The starting design was a 71-residue minibinder that laid two helices against a largely β-stranded face of a KTSC domain-containing protein from Acinetobacter.

Target sequence: MKSTKYDWSNVPAQINWIATDQGDIELHFTEKPYIAHDIFWCVSHEAFLVAMHSPSQFRGNWKDSLEQRPEEQSQ

Starting binder: QNLIPTEALKKQLSFLFNTTKEAADEGDFDVAETGLELLVQVFPAASLPENKRLALEAVEKAAEYIEKAQQ

Here is the predicted structure of the unmutated complex.
Amino acid sequence: MKSTKYDWSNVPAQINWIATDQGDIELHFTEKPYIAHDIFWCVSHEAFLVAMHSPSQFRGNWKDSLEQRPEEQSQ
Amino acid sequence: QNLIPTEALKKQLSFLFNTTKEAADEGDFDVAETGLELLVQVFPAASLPENKRLALEAVEKAAEYIEKAQQ
Repeated sequence: MKSTKYDWSNVPAQINWIATDQGDIELHFTEKPYIAHDIFWCVSHEAFLVAMHSPSQFRGNWKDSLEQRPEEQSQ
Repeated sequence: QNLIPTEALKKQLSFLFNTTKEAADEGDFDVAETGLELLVQVFPAASLPENKRLALEAVEKAAEYIEKAQQ
């Protein structure tokens, strides 16, 4: 059984990446974010931050918080 | 759904604003401008009137702070 950093079961399908910033805010992205200046989770102008939630599900170093949507099991 | 809880928004705005201000104080204007850009990006996610007001205020204050620090 896979262990994940976040619960993806109710996350809309267009969200492929989740990360947690230093403020304990869970950020949901359509495209892969990157760390800027060792301070921020950022996206390009063409990708969007879609949602944010607090507190985040992730406990740990915020730089290790990025997760890609797990692949679904297939037959 | 574009609804963001007010408490989550306040925390994000506080982090972004304080980090932008600290960077500007240290002369790290690339960092400060990135923080300001992220504050601006919060607007599309802020659908509630109070959240829009909070985000606008944070953007305006951060931009003013950067401008003064560059003088």

All structures here, like every gain, loss or tie, are computational estimates rather than measurements.

The binder's F15, L16 and T19 on helix 1, with V31, T34 and L38 on helix 2, surrounded the target's F40. Binder T34 also hydrogen-bonded to target H37. Toward the binder's N-terminus, I4 and A8 met target M52 and H53, while K11 and Q12 formed hydrogen bonds to target S54 and D21, respectively.

The first variant, Q12R, outperformed the starting design in silico. On helix 1, glutamine had hydrogen-bonded to target D21 and rested against M52. Arginine made a salt bridge with D21, kept M52 and also reached target L27. Its positive tip probably suited the carboxylate while its long stem covered nonpolar surface. This variant became the current lead.

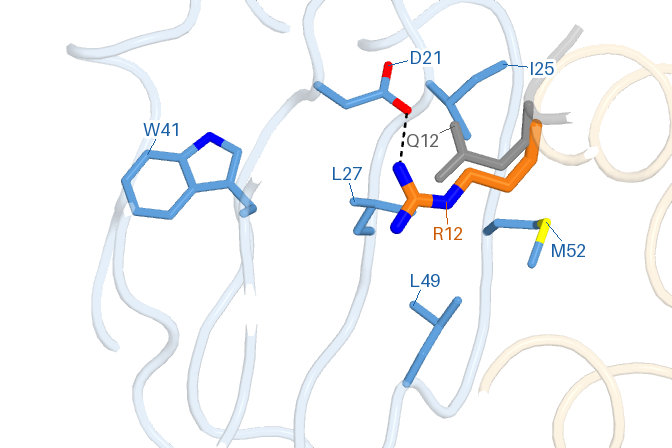
Q12R near target D21, L27 and M52, with the old side chain in gray, the new one in orange and target residues in blue. The close-ups each come from a single predicted structure, whose polar contacts are dashed; the description keeps to bonds found in a majority of the models.

With L38F, the modelled interaction became much weaker. The helix 2 leucine had nestled against target F40 and C42, but with phenylalanine the binder could not be placed reliably. A rigid ring may have been too bulky for this spot, and leucine stayed.

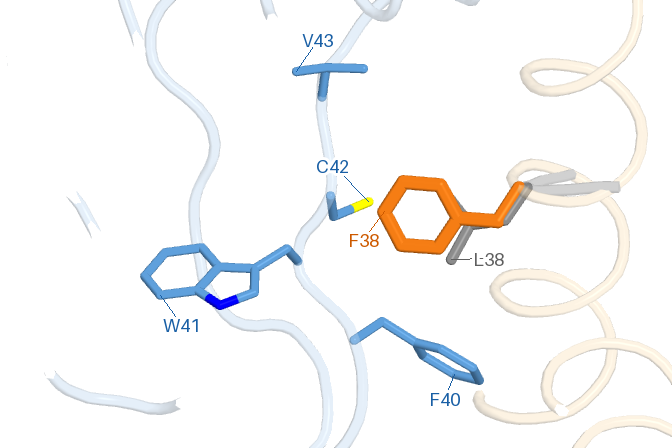
L38F beside target F40, W41 and C42.

K11R performed about as well as the current lead in silico. Like lysine, arginine on helix 1 lay against target I25 and hydrogen-bonded to S54. It added some packing with S54, and binder I4 picked up target A51. Either long, basic side chain seemed adequate, and the swap was not kept.

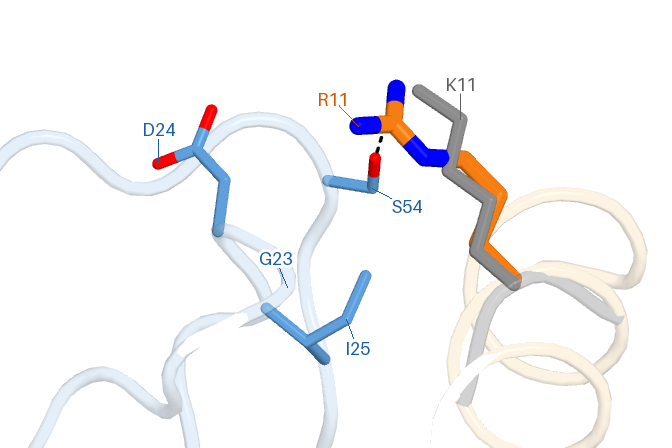
K11R with target I25 and S54.

Swapping in L16F weakened the modelled interaction sharply. Both side chains touched target F40 from helix 1. Elsewhere, binder A8 lost target M52, while binder P5 and Q41 gained target H53 and E46. These distant changes suggested that the larger ring had shifted how the binder sat.

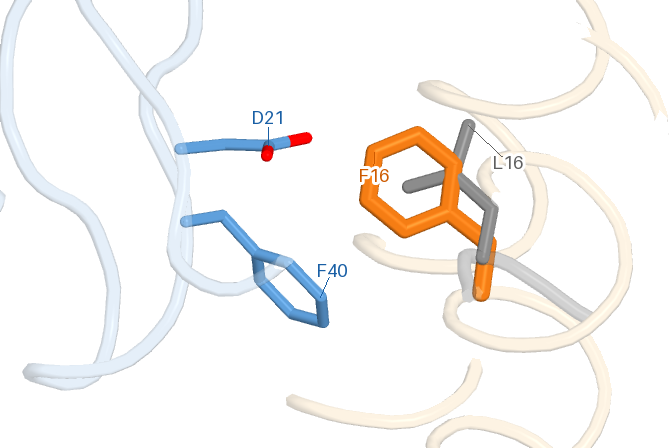
L16F with target D21 and F40.

A45N left the strength of the modelled interaction essentially unchanged. The helix 2 alanine had only grazed target V50 and M52, whereas asparagine leaned on V50 and hydrogen-bonded to the backbone of target L49. That bond may only have repaid the cost of taking the amide out of water. Alanine was retained.

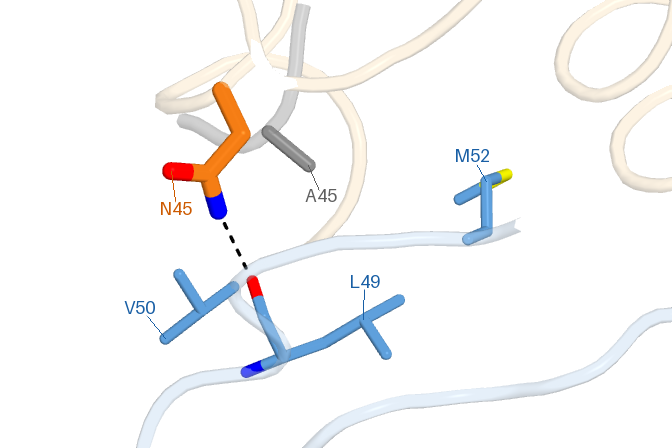
A45N near target L49, V50 and M52.

The V31A variant roughly tied the current lead in silico and was set aside. Valine on helix 2 had touched target H37 and F40; the smaller alanine reached only H37. Binder F15 also left F40, meeting target D21 and G23 instead. Valine's full bulk was apparently dispensable, perhaps because the new contacts compensated.

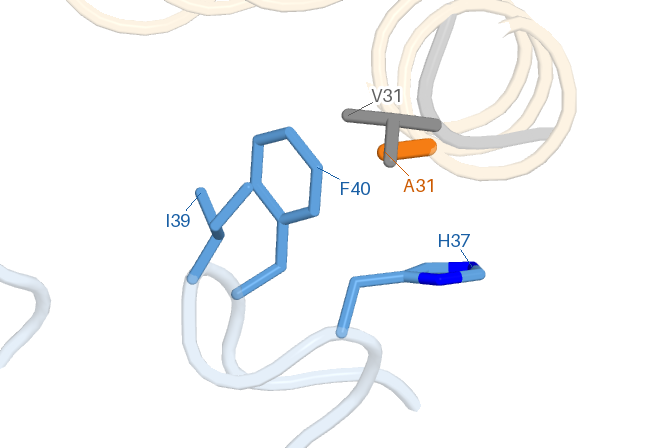
V31A beside target H37, I39 and F40.

L16Y underperformed in silico. Tyrosine still met target F40, as leucine had, but the salt bridge between binder R12 and target D21 disappeared. The loss was smaller than with phenylalanine, yet both results suggested that an aromatic ring here unsettled the surrounding interface.

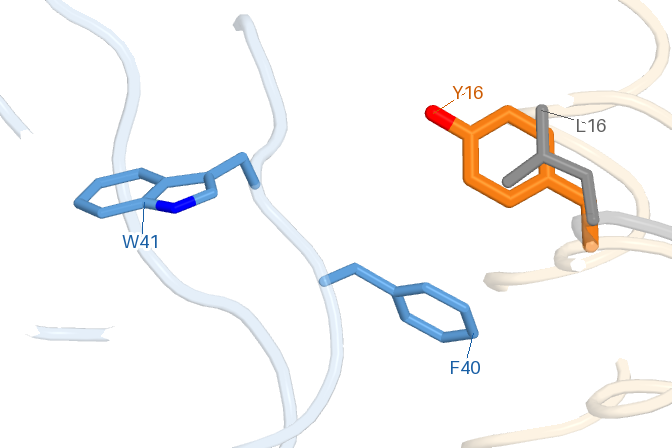
L16Y next to target F40 and W41.

Together, F15L and L38Y produced a far weaker modelled interaction. Binder F15 had lain against target Q22 and F40, and L38 against F40 and C42; the double variant had no dependable docked arrangement. The failure echoed the earlier ring at position 38, but the share owed to F15L could not be separated.

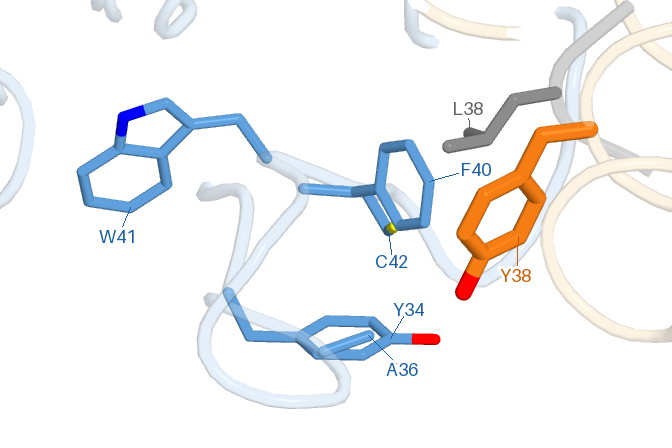
L38Y, one of the paired swaps, near target A36, F40 and C42.

V31N underperformed the current lead by a wide margin in silico. Asparagine kept valine's contact with target H37, added a hydrogen bond to it and touched target I39 in place of F40. Since alanine had also given up F40 without penalty, the likelier problem was a polar amide at the edge of a hydrophobic patch.

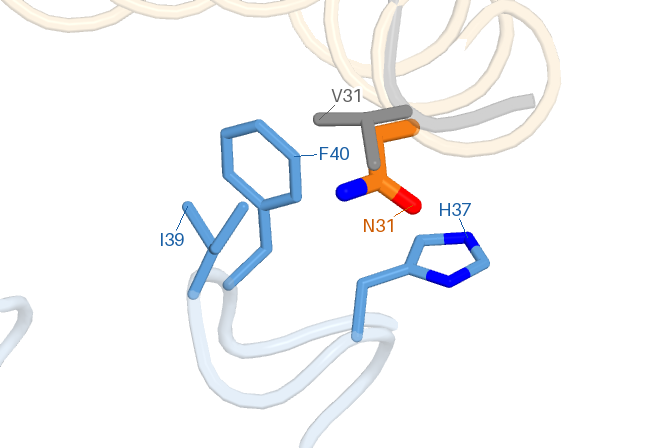
V31N among target H37, I39 and F40.

The modelled interaction weakened when T34S and Q41Y were combined on helix 2. Serine preserved threonine's hydrogen bond to target H37 and its contact with F40, but no longer packed against H37. Tyrosine spread over target V43, H45 and E46, where glutamine had just brushed V43. Binder F15, V31 and P44 gained contacts too. The missing threonine methyl may have mattered, but neither swap was tested alone.

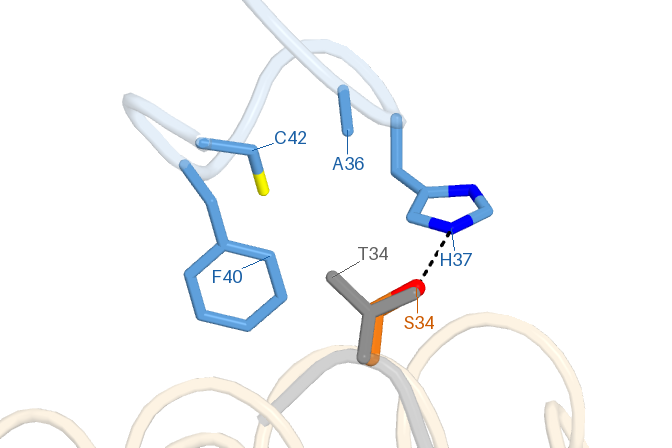
T34S, one of the paired swaps, with target H37 and F40.

For A45F, the modelled interaction was neither clearly stronger nor weaker. The ring covered target L49, V50, A51 and M52, far more than alanine had reached. Binder Q41 gained target E46, while binder A8 lost M52. Having accepted both an amide and a ring without benefit, position 45 looked permissive, and it remained alanine.

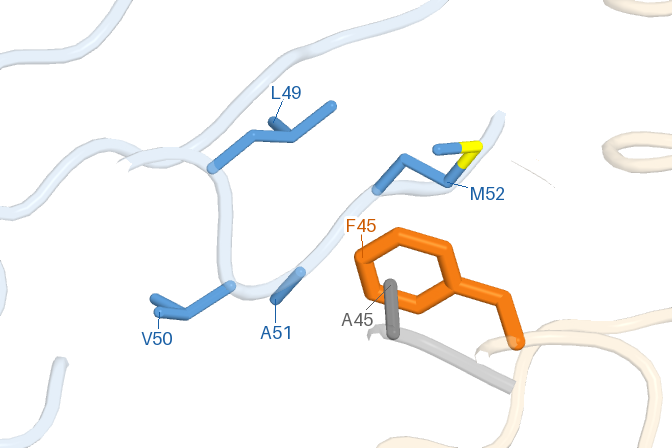
A45F along target L49, V50, A51 and M52.

L9V strengthened the modelled interaction and joined Q12R in the current lead. Neither leucine nor valine at this helix 1 position did more than skim target M52, so direct contacts did not explain the gain. On helix 2, however, binder V31 gained target I39, and binder Q41 touched target E46 and hydrogen-bonded to the backbone of V43. The smaller side chain may have let the helices settle differently.

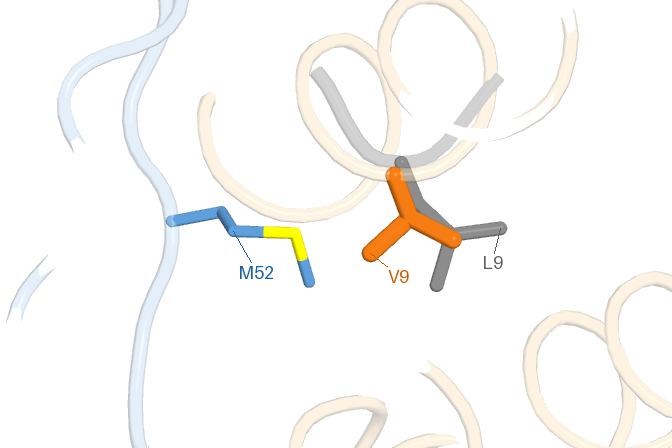
L9V near target M52.

A variant carrying A8R and D30S underperformed in silico. Alanine on helix 1 had fitted against target M52, H53 and S54, whereas arginine retained only S54. On helix 2, D30's backbone hydrogen bond with target H37 gave way to a glancing contact from serine. Arginine may have been too long for its niche, although either swap could have caused the decline.

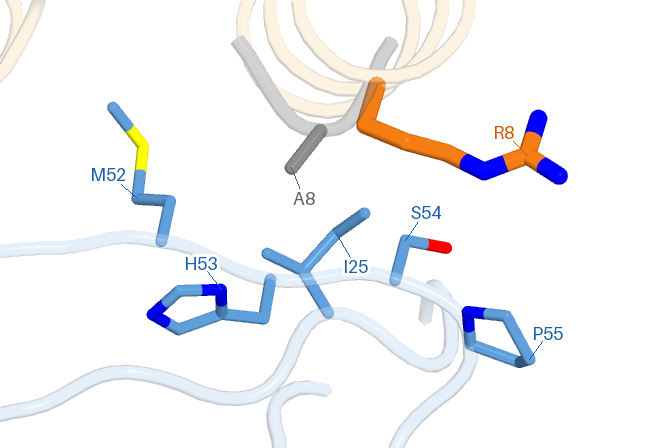
A8R, one of the paired swaps, beside target M52, H53 and S54.

The pair L3S and P44L outperformed the current lead in silico, and both were carried forward. Position 3, in the binder's N-terminal loop, had no lasting target contact before or after. Leucine at 44 touched target E46 just as proline had, and binder V42 newly met target M52. Removing a proline could have relaxed helix 2, and serine could have suited a loop in water, but the credit could not be divided.

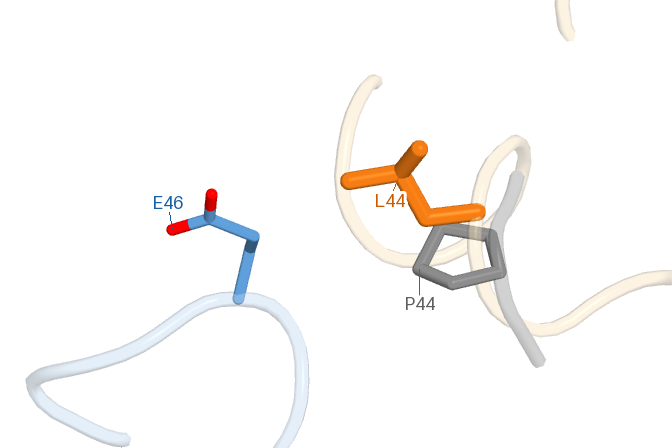
P44L, one of the paired swaps, next to target E46.

After L16M, the modelled interaction was much weaker. Methionine failed to maintain leucine's contact with target F40 or establish another, and binder V31 lost F40 as well. With a flexible chain and two rings all faring worse, leucine's compact, branched shape seemed to matter beyond hydrophobicity alone.

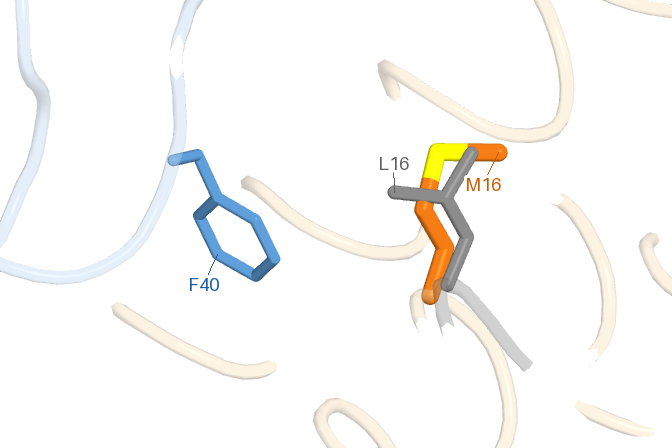
L16M beside target F40.

Q41K underperformed in silico. Glutamine on helix 2 had rested against target E46. Despite its positive charge, lysine formed no salt bridge with that glutamate, instead touching target V43 and hydrogen-bonding to the backbone of A47. Binder L44 also lost E46, so the decline may have reflected a looser hold on this short target helix.

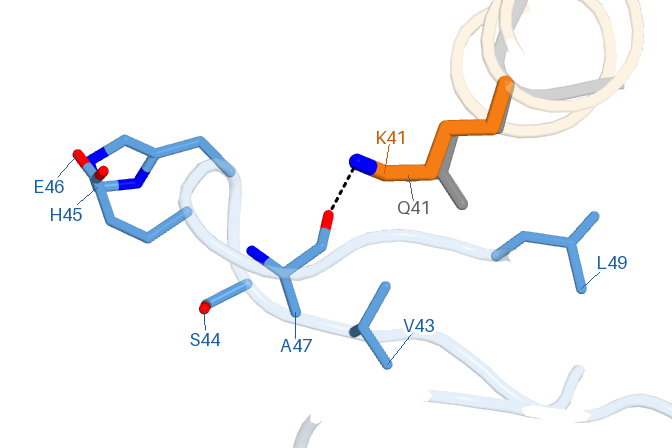
Q41K near target V43, E46 and A47.

D30A made the modelled interaction weaker. In the current lead, aspartate only skirted target H37, while alanine made a backbone hydrogen bond to it, so the contacts offered no explanation. Aspartate near the start of a helix can stabilize it, a possible role also consistent with the earlier variant containing D30S. The aspartate stayed.

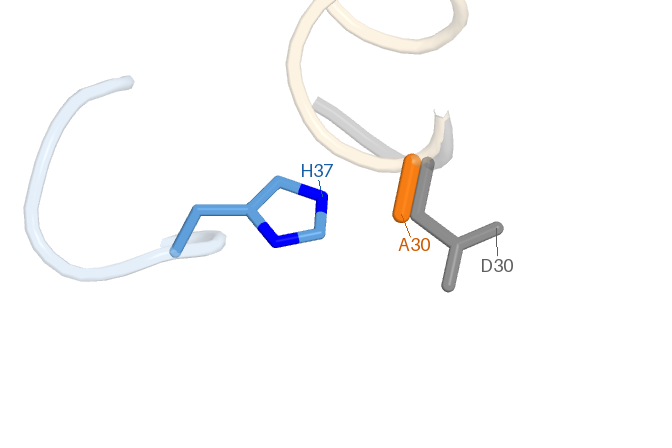
D30A with target H37.

The best design overall carried L3S, L9V, Q12R and P44L. It far outperformed the starting design in silico, and its interface was predicted with confidence.

Final binder: QNSIPTEAVKKRLSFLFNTTKEAADEGDFDVAETGLELLVQVFLAASLPENKRLALEAVEKAAEYIEKAQQ

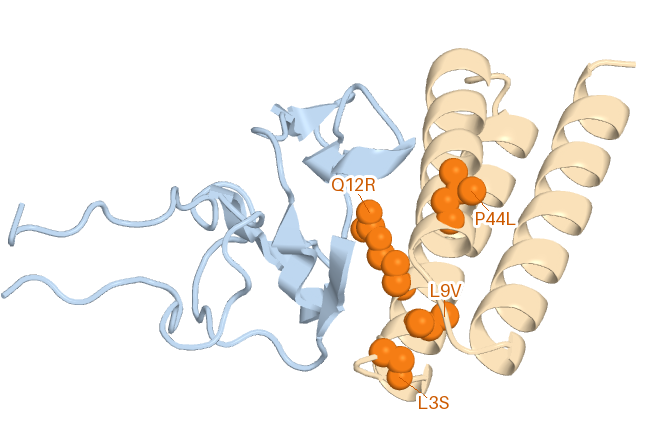
The whole final complex, with the target in pale blue, the binder in pale orange and side chains that differ from the start as orange spheres.

For this target, the predictions favored a closely fitted, mostly nonpolar collar around its F40, built from binder F15, L16, T19, V31, T34 and L38. Leucine was preferred at 16 and 38. Aromatic rings at either, and methionine at 16, were substitutions to avoid. Position 31 accepted a small nonpolar side chain, valine or alanine, but not asparagine. T34 supplied a hydrogen bond to target H37, although it and F15 were changed only in pairs, and T19 was never varied.

Beyond that collar, the predictions favored arginine at binder position 12 to pair with target D21 and cover L27 and M52, and either lysine or arginine at 11 against target I25 and S54. They supported valine at 9, aspartate at 30, glutamine rather than lysine at 41, and S3 together with L44. More tentatively, they favored keeping position 8 small beside target M52 and H53. Extra contact at 45 brought no predicted benefit, and an added hydrogen bond was no reason in itself to expect tighter binding.